# Substitutions in a minibinder against the ribonuclease P protein component

The target was the ribonuclease P protein component from Actinomycetes.

Target sequence: MRRSADFQQTVRRGARGGRDTLVVHLTTSTDPGPPVVGLVVSRAVGNAVTRNRVKRRLRALVTARLGDVPDGSLLVVRAQPAAARSSSGELGRDLDRALTTARRRLTGRDEHRAPA

Starting binder sequence: SREERIERIRAELRELAEEAEEALRAGELFSRERDIAEDIFLVYRIFALIHRLKAAEAGERPRPAIFDLSGIGFDAPPEETRRRFLAALREALQ

Here is the predicted structure of the unmutated complex.
Amino acid sequence: MRRSADFQQTVRRGARGGRDTLVVHLTTSTDPGPPVVGLVVSRAVGNAVTRNRVKRRLRALVTARLGDVPDGSLLVVRAQPAAARSSSGELGRDLDRALTTARRRLTGRDEHRAPA
Amino acid sequence: SREERIERIRAELRELAEEAEEALRAGELFSRERDIAEDIFLVYRIFALIHRLKAAEAGERPRPAIFDLSGIGFDAPPEETRRRFLAALREALQ
């Protein structure tokens, strides 16, 4: 019964990979087409200037990594407040690590164990 | 085939639209009674599938895409977020 609720959350939210500056949610659709990515930068990140800067950086970082995202992937990248104070290098490292975690969870390796 | 791909996308989109409609009718979409990550992901999947559907219907080659979902205002009061979501959905379906 508890496994059913945990499984339902994964299905509804996708497989999650969280880091200090961002969170990703990853799933696959029935369509095996190229990846589609959603970006979310909320007001918690900062004012409009700050949010636009973070959006621009995340768009560039995701664009550079689209070749590494499997076909059929549906991916959301949500900025955390710490993204406002982070360099593009820090955001990129967090994105790579978050994607690795999310991919592991999507393949069924996520039985409450920390990623290696 | 192209027609089979379109129908698969339509079927998946229909399922997500039904989920969103039920949550809206119950007053739960974007409320504190649901995990906000679930609502973000539901909204995102709907727009992603609309994008794929339009490209497939136009006979265009599949391409990766990046959408900015911040305009939905997931951190706004629920009624405003619902209003923005419905407006964005209406525009995307045109």
């Amino acid at each position: 019964m508890r496994r059913s609720a945990d499984f339902q959350q994964t299905v509804r939210r996708g497989a999650r990979g969280g880091r200090d500056t961002l969170v990703v949610h990853l799933t696959t659709s029935t369509d095996p087409g190229p990846p589609v990515v959603g970006l979310v930068v909320s007001r918690a990140v900062g004012n409009a200037v700050t949010r636009n800067r973070v959006k621009r950086r995340l768009r560039a970082l995701v664009t550079a990594r689209l070749g590494d995202v499997p076909d059929g992937s549906l991916l959301v990248v949500r900025a955390q407040p710490a993204a406002a104070r982070s360099s593009s290098g820090e955001l990129g490292r967090d994105l790579d690590r978050a994607l690795t975690t999310a991919r592991r969870r999507l393949t069924g390796r996520d039985e409450h164990r920390a990623p290696a | 085939s192209r027609e089979e791909r379109i129908e698969r996308i339509r079927a998946e989109l229909r399922e997500l639209a039904e989920e969103a409609e039920e949550a809206l009718r119950a007053g739960e979409l974007f409320s504190r009674e649901r995990d906000i990550a679930e609502d973000i992901f539901l909204v995102y999947r709907i727009f992603a599938l609309i994008h794929r559907l339009k490209a497939a219907e136009a006979g265009e080659r599949p391409r990766p895409a990046i959408f900015d979902l911040s305009g939905i205002g997931f951190d706004a009061p629920p009624e405003e977020t619902r209003r923005r979501f419905l407006a964005a959905l209406r525009e995307a379906l045109q």

All structures were predicted, and all outcomes came from scoring their interfaces, so neither was measured.

1. Phe41Val, in the binder's second helix, was superior by the score to the starting design. The phenylalanine had lain against target Arg13, Gly14, His25, Thr27 and Val76, whereas valine reached only His25. Elsewhere, binder Arg52 gained a hydrogen bond to the backbone of target Gly33, and binder Ile66 met target Val37. The smaller side chain may have let the surrounding interface settle more comfortably. This mutant became the reference, the best design so far and the basis for further substitutions.

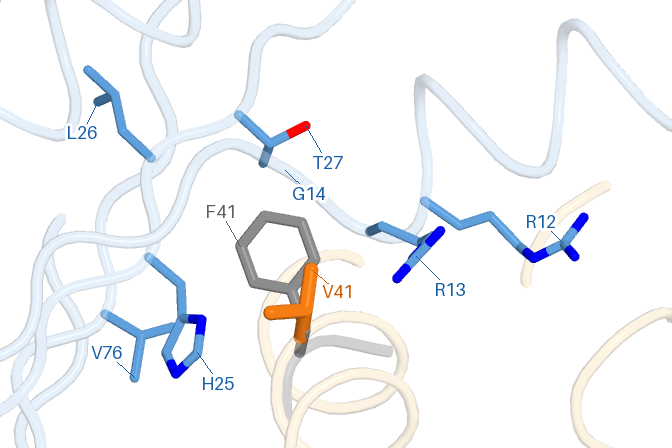
Phe41Val, with the old side chain in gray, the new in orange, and target residues including Arg13, His25 and Val76 in blue. Dashes in these pictures mark polar contacts in a single prediction; the text follows the consensus of the predictions, so the two can differ.

2. Ala37Tyr + Asp75Tyr was far inferior by the score and was dropped. In the second helix, Ala37 had only grazed target His25 and Arg78; tyrosine reached Arg16 and Val23 and hydrogen-bonded to Arg78. In a binder loop, Tyr75 also bonded to target Arg78, giving up the aspartate's bond to the Arg43 backbone. Binder Ile40 lost its contact with Arg78, which suggested crowding, although neither ring could be blamed individually.

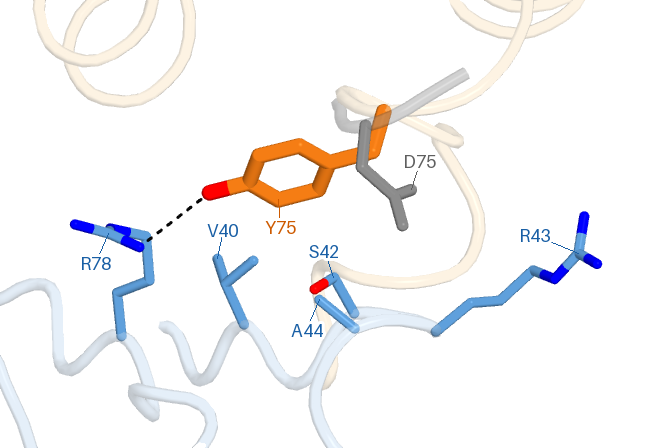
Asp75Tyr, with target Ser42, Arg43 and Arg78.

3. Glu19Tyr + Phe67Leu scored as superior and became the reference. In the first helix, position 19 exchanged a salt bridge to target Arg12 for a glancing contact. In the binder's strand, Leu67 still rested on target Val36 and kept the backbone hydrogen bonds to Val37 and Leu39, which require no aromatic ring. Binder Arg45 gained a bond to target Thr27, while binder Ile40 and Ile66 lost contacts. These mixed changes did not explain the gain or assign it to either substitution.

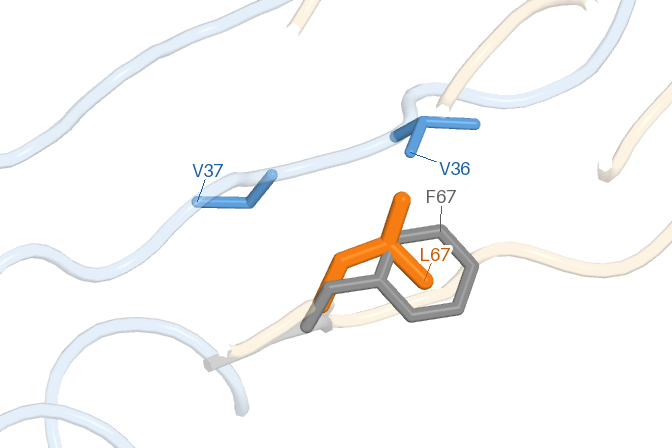
Phe67Leu beside target Val36 and Val37.

4. Leu42Tyr was inferior by the score, so leucine stayed. This second-helix position had made no persistent contact with the target, and tyrosine added one with target Val11. The new contact did not account for the decline; perhaps the larger, more polar side chain fitted less well within the binder.

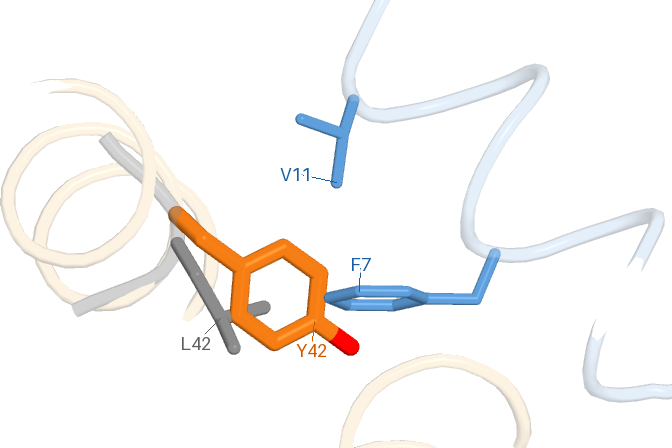
Leu42Tyr, with target Phe7 and Val11.

5. Tyr19Arg left the score essentially unchanged and was not kept. Tyrosine had skimmed target Arg12, while arginine leaned on Gln8. Binder Val41 and Asp75 gained contacts, but hydrogen bonds from binder Arg45 to target Thr27 and from binder Ser70 to target Val41 disappeared. Position 19 apparently did not need a ring.

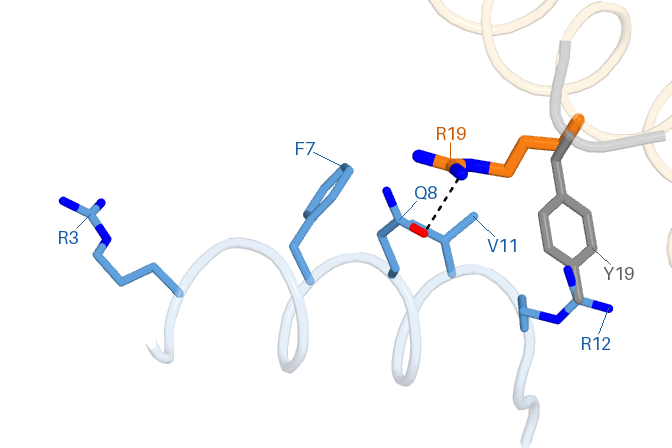
Tyr19Arg, with target residues including Gln8 and Arg12.

6. Ile40Gln gave an inferior score and was discarded. From the second helix, isoleucine had lightly touched target Val40, Val76 and Arg78, and glutamine retained only the faint contact with Arg78. Binder Tyr44 also lost its contact with target Gly38 and its bond to the Leu39 backbone. A polar amide was probably a poorer neighbor for the target's valines than a branched hydrocarbon.

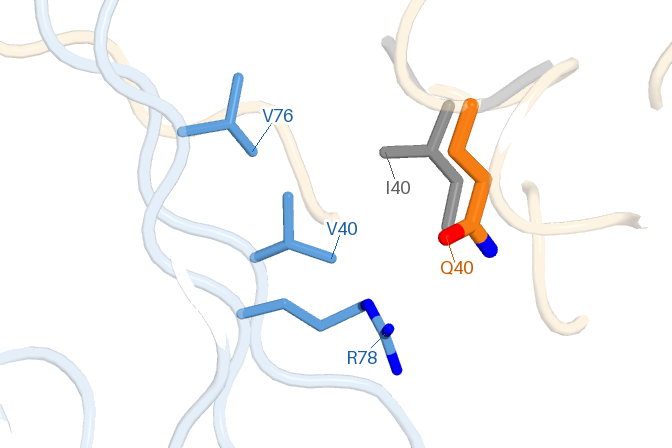
Ile40Gln, with target Val40, Val76 and Arg78.

7. Asp75Pro ranked as inferior to the reference, which stood. The loop aspartate had sat loosely beside target Ser42, Arg43 and Ala44, and proline settled against Arg43. New interactions also appeared at target Arg12, so the contacts offered no clear explanation. Proline restricts the backbone and removes a negative charge near an arginine, either of which might have been costly.

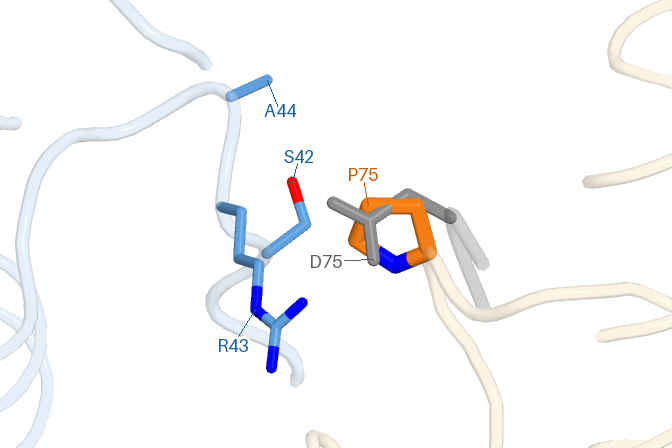
Asp75Pro beside target Ser42, Arg43 and Ala44.

8. Tyr44His, in the second helix, proved superior by the score and was carried forward. Tyrosine had contacted target Gly38, Val40 and Val76 and bonded to the Leu39 backbone. Histidine bonded instead to the backbones of target Val36 and Leu75, nestling among Val36, Val37, Gly38, Leu74 and Val76. Tyrosine had made similar bonds in the starting design, so the shorter side chain may simply have fitted that arrangement more easily. Binder Glu18 also gained a salt bridge to target Arg3, and binder Tyr19 a hydrogen bond to target Arg12.

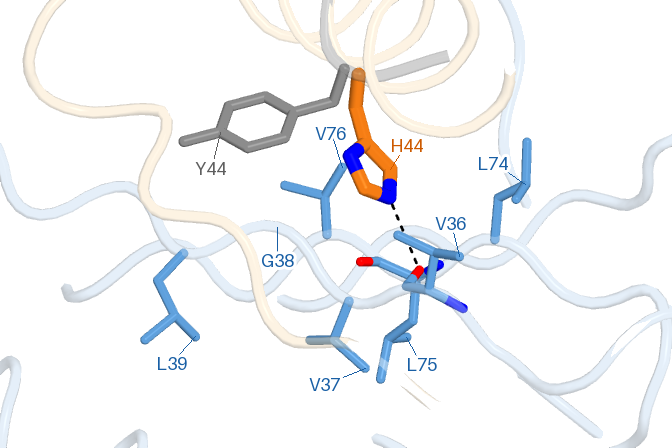
Tyr44His among target Val36, Gly38, Leu39, Leu75 and Val76.

9. Arg45Gln was level with the new reference by the score and was not adopted. This second-helix arginine had bonded to the backbones of target Thr10 and Thr28 and touched Val11 and Leu74. Glutamine kept only the Leu74 contact, and the binder's first helix lost contacts with target Arg3, Phe7 and Val11. These interactions seemed to contribute little net benefit.

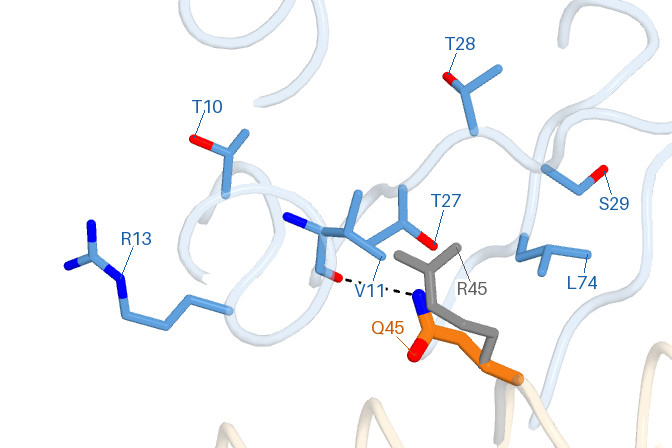
Arg45Gln, with target Thr10, Val11, Thr28 and Leu74.

10. Glu12Asn + Glu18Lys, both in the first helix, made no appreciable difference to the score and was set aside. Asn12 still hydrogen-bonded to target Thr30, although the glutamate's bond to that residue's backbone was gone. Lys18 lost the salt bridge to target Arg3. Exposed charge pairs compete with water, which may be why this one appeared dispensable.

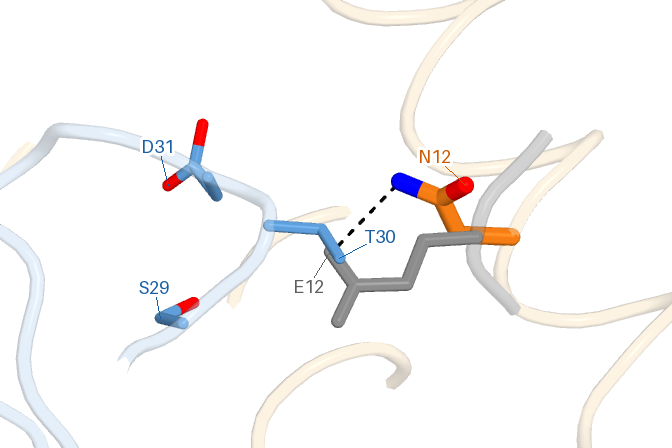
Glu12Asn beside target Ser29, Thr30 and Asp31.

11. Arg34Glu + Asp39Trp scored as far inferior, and the reference was retained. Binder Arg34, in a loop, had been close to the like charge of target Arg12, while Asp39, in the second helix, had formed a salt bridge with it. Neither replacement made a lasting target contact, and the first helix's contacts around target Phe7 and Val11 shifted. Losing the bridge or accommodating tryptophan could have caused the decline, but the substitutions were not tested separately.

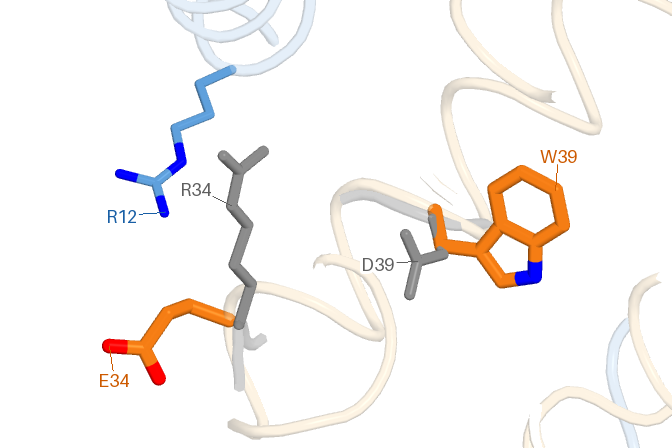
Arg34Glu + Asp39Trp with target Arg12, the old binder laid onto the new pose.

12. With Glu12Ile + Arg52Lys, the score stayed about the same, and neither substitution was kept. Ile12 touched target Thr30 without the glutamate's hydrogen bonds. In the second helix, Lys52 lost the arginine's bonds to target Ser29, Gly33, Pro34 and Ser73, but preserved the salt bridge and backbone bond to Asp31 and the contact with Val36. A long, positively charged side chain may have been sufficient here.

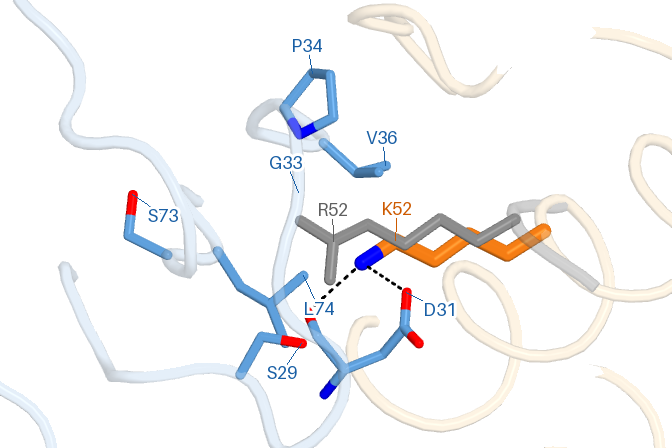
Arg52Lys, with target residues including Ser29, Asp31 and Val36.

13. Tyr19Arg + Arg45Glu was comparable to the reference by the score and did not replace it. Tyr19 had spread across target Arg3, Phe7, Gln8, Val11 and Arg12; arginine met only Arg12, bringing like charges together. Glu45 held on to target Leu74 but lost the arginine's backbone bonds. Tolerance of even a charge reversal reinforced the impression that binder position 45 was permissive.

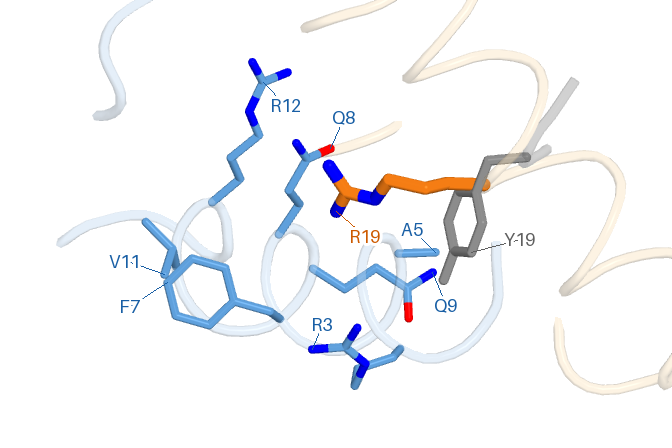
Tyr19Arg, with target Arg3, Phe7, Gln8, Val11 and Arg12.

14. Glu18Arg produced no real change in the score, and glutamate remained. The salt bridge to target Arg3 vanished, and arginine found no regular partner. Meanwhile, target Arg12 switched its salt bridge from binder Asp39 to binder Glu38, suggesting that neighboring acidic residues could stand in for one another.

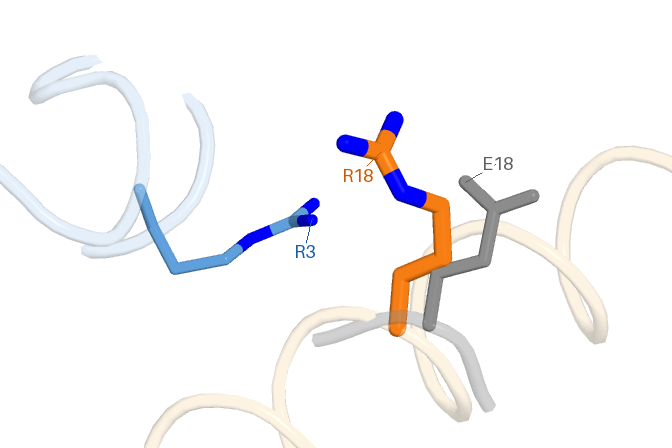
Glu18Arg and target Arg3.

15. Ile36His + Pro64Trp scored on a par with the reference and was not carried forward. In the second helix, histidine lost the isoleucine's marginal contact with target Arg78. In the loop before the binder's strand, tryptophan gave up the proline's contacts with target Pro34 and Pro35, kept Leu66 and added Thr63. The extra bulk seemed to relocate the contact without improving it.

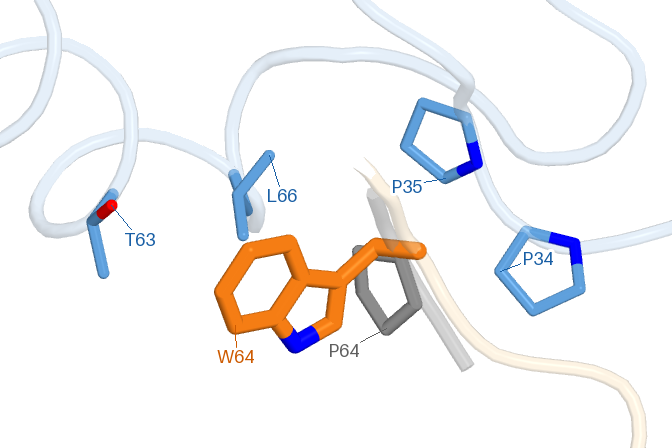
Pro64Trp, with target Pro34, Pro35, Thr63 and Leu66.

16. Tyr19Arg + Arg63Glu was neither superior nor inferior by the score, leaving the reference in place. Arg19 maintained none of the tyrosine's contacts with target Arg3, Arg12 or the residues between them. Binder loop position 63 only brushed target Pro34, whichever charge it carried. The tyrosine's broad footprint again appeared to matter little.

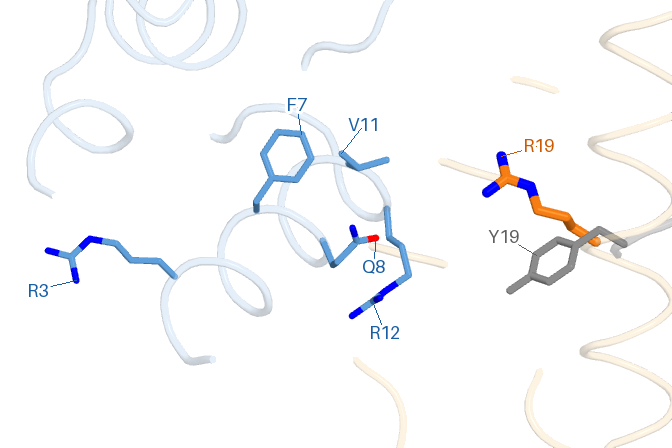
Tyr19Arg, shown with target residues including Arg3, Phe7 and Arg12.

17. His44Gln roughly matched the reference by the score, and histidine was retained. Glutamine preserved the hydrogen bonds to the backbones of target Val36 and Leu75 and still lay against Leu74 and Val76, although the ring's snug fit against Val36, Val37 and Gly38 was lost. Together with the earlier tyrosine result, this suggested that moderate size and well-placed polar atoms mattered more than aromaticity.

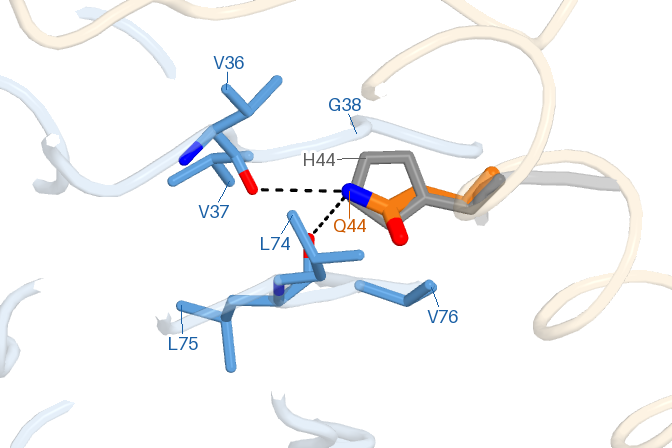
His44Gln among target Val36, Leu74, Leu75 and Val76.

18. Leu16Phe, in the first helix, yielded a similar score and was not kept. Leucine had touched target Val11, whereas phenylalanine met Phe7. Binder Tyr19 lost its contacts with target Arg3 and Gln8 and its bond to Arg12. Bringing aromatic rings together apparently offered no net advantage here.

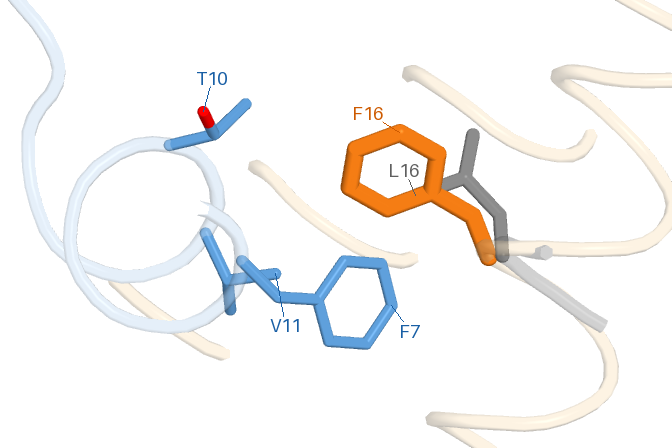
Leu16Phe, with target Phe7, Thr10 and Val11.

The best design overall was mutant 8, carrying Glu19Tyr + Phe41Val + Tyr44His + Phe67Leu. It was far superior to the starting design by the score, and its interface was predicted with confidence.

Final binder sequence: SREERIERIRAELRELAEYAEEALRAGELFSRERDIAEDIVLVHRIFALIHRLKAAEAGERPRPAILDLSGIGFDAPPEETRRRFLAALREALQ

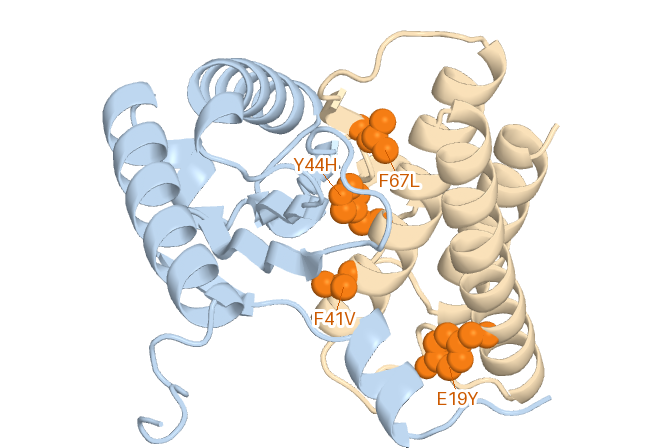
The whole final complex, with the target in pale blue, the binder in pale orange, and side chains that differ from the start as orange spheres.

The predictions favored a binder whose Ala65, Leu67 and Leu69 paired backbone to backbone with target Pro35, Val37 and Leu39. Alongside this pairing, binder Ile66 supplied a hydrophobic contact with target Leu39 and Val62, and binder Asp68 a salt bridge to target Lys55, although neither was varied. On the binder's second helix, the preferred residues were a hydrophobic one at 40, a small one such as valine at 41, and histidine or glutamine at 44 to reach the backbones of target Val36 and Leu75. Either arginine or lysine at binder position 52 served to pair with target Asp31.

The predictions also favored keeping acidic binder residues near target Arg12, and aspartate at binder position 75. Binder positions 12, 16, 18, 19 and 45 tolerated several changes despite their visible contacts. The binder changes to avoid were glutamine at 40, tyrosine at 42, proline at 75 and, above all, the combinations Ala37Tyr + Asp75Tyr and Arg34Glu + Asp39Trp. On the second helix, compact side chains at 41 and 44 did more for predicted binding than added bulk did anywhere it was tried.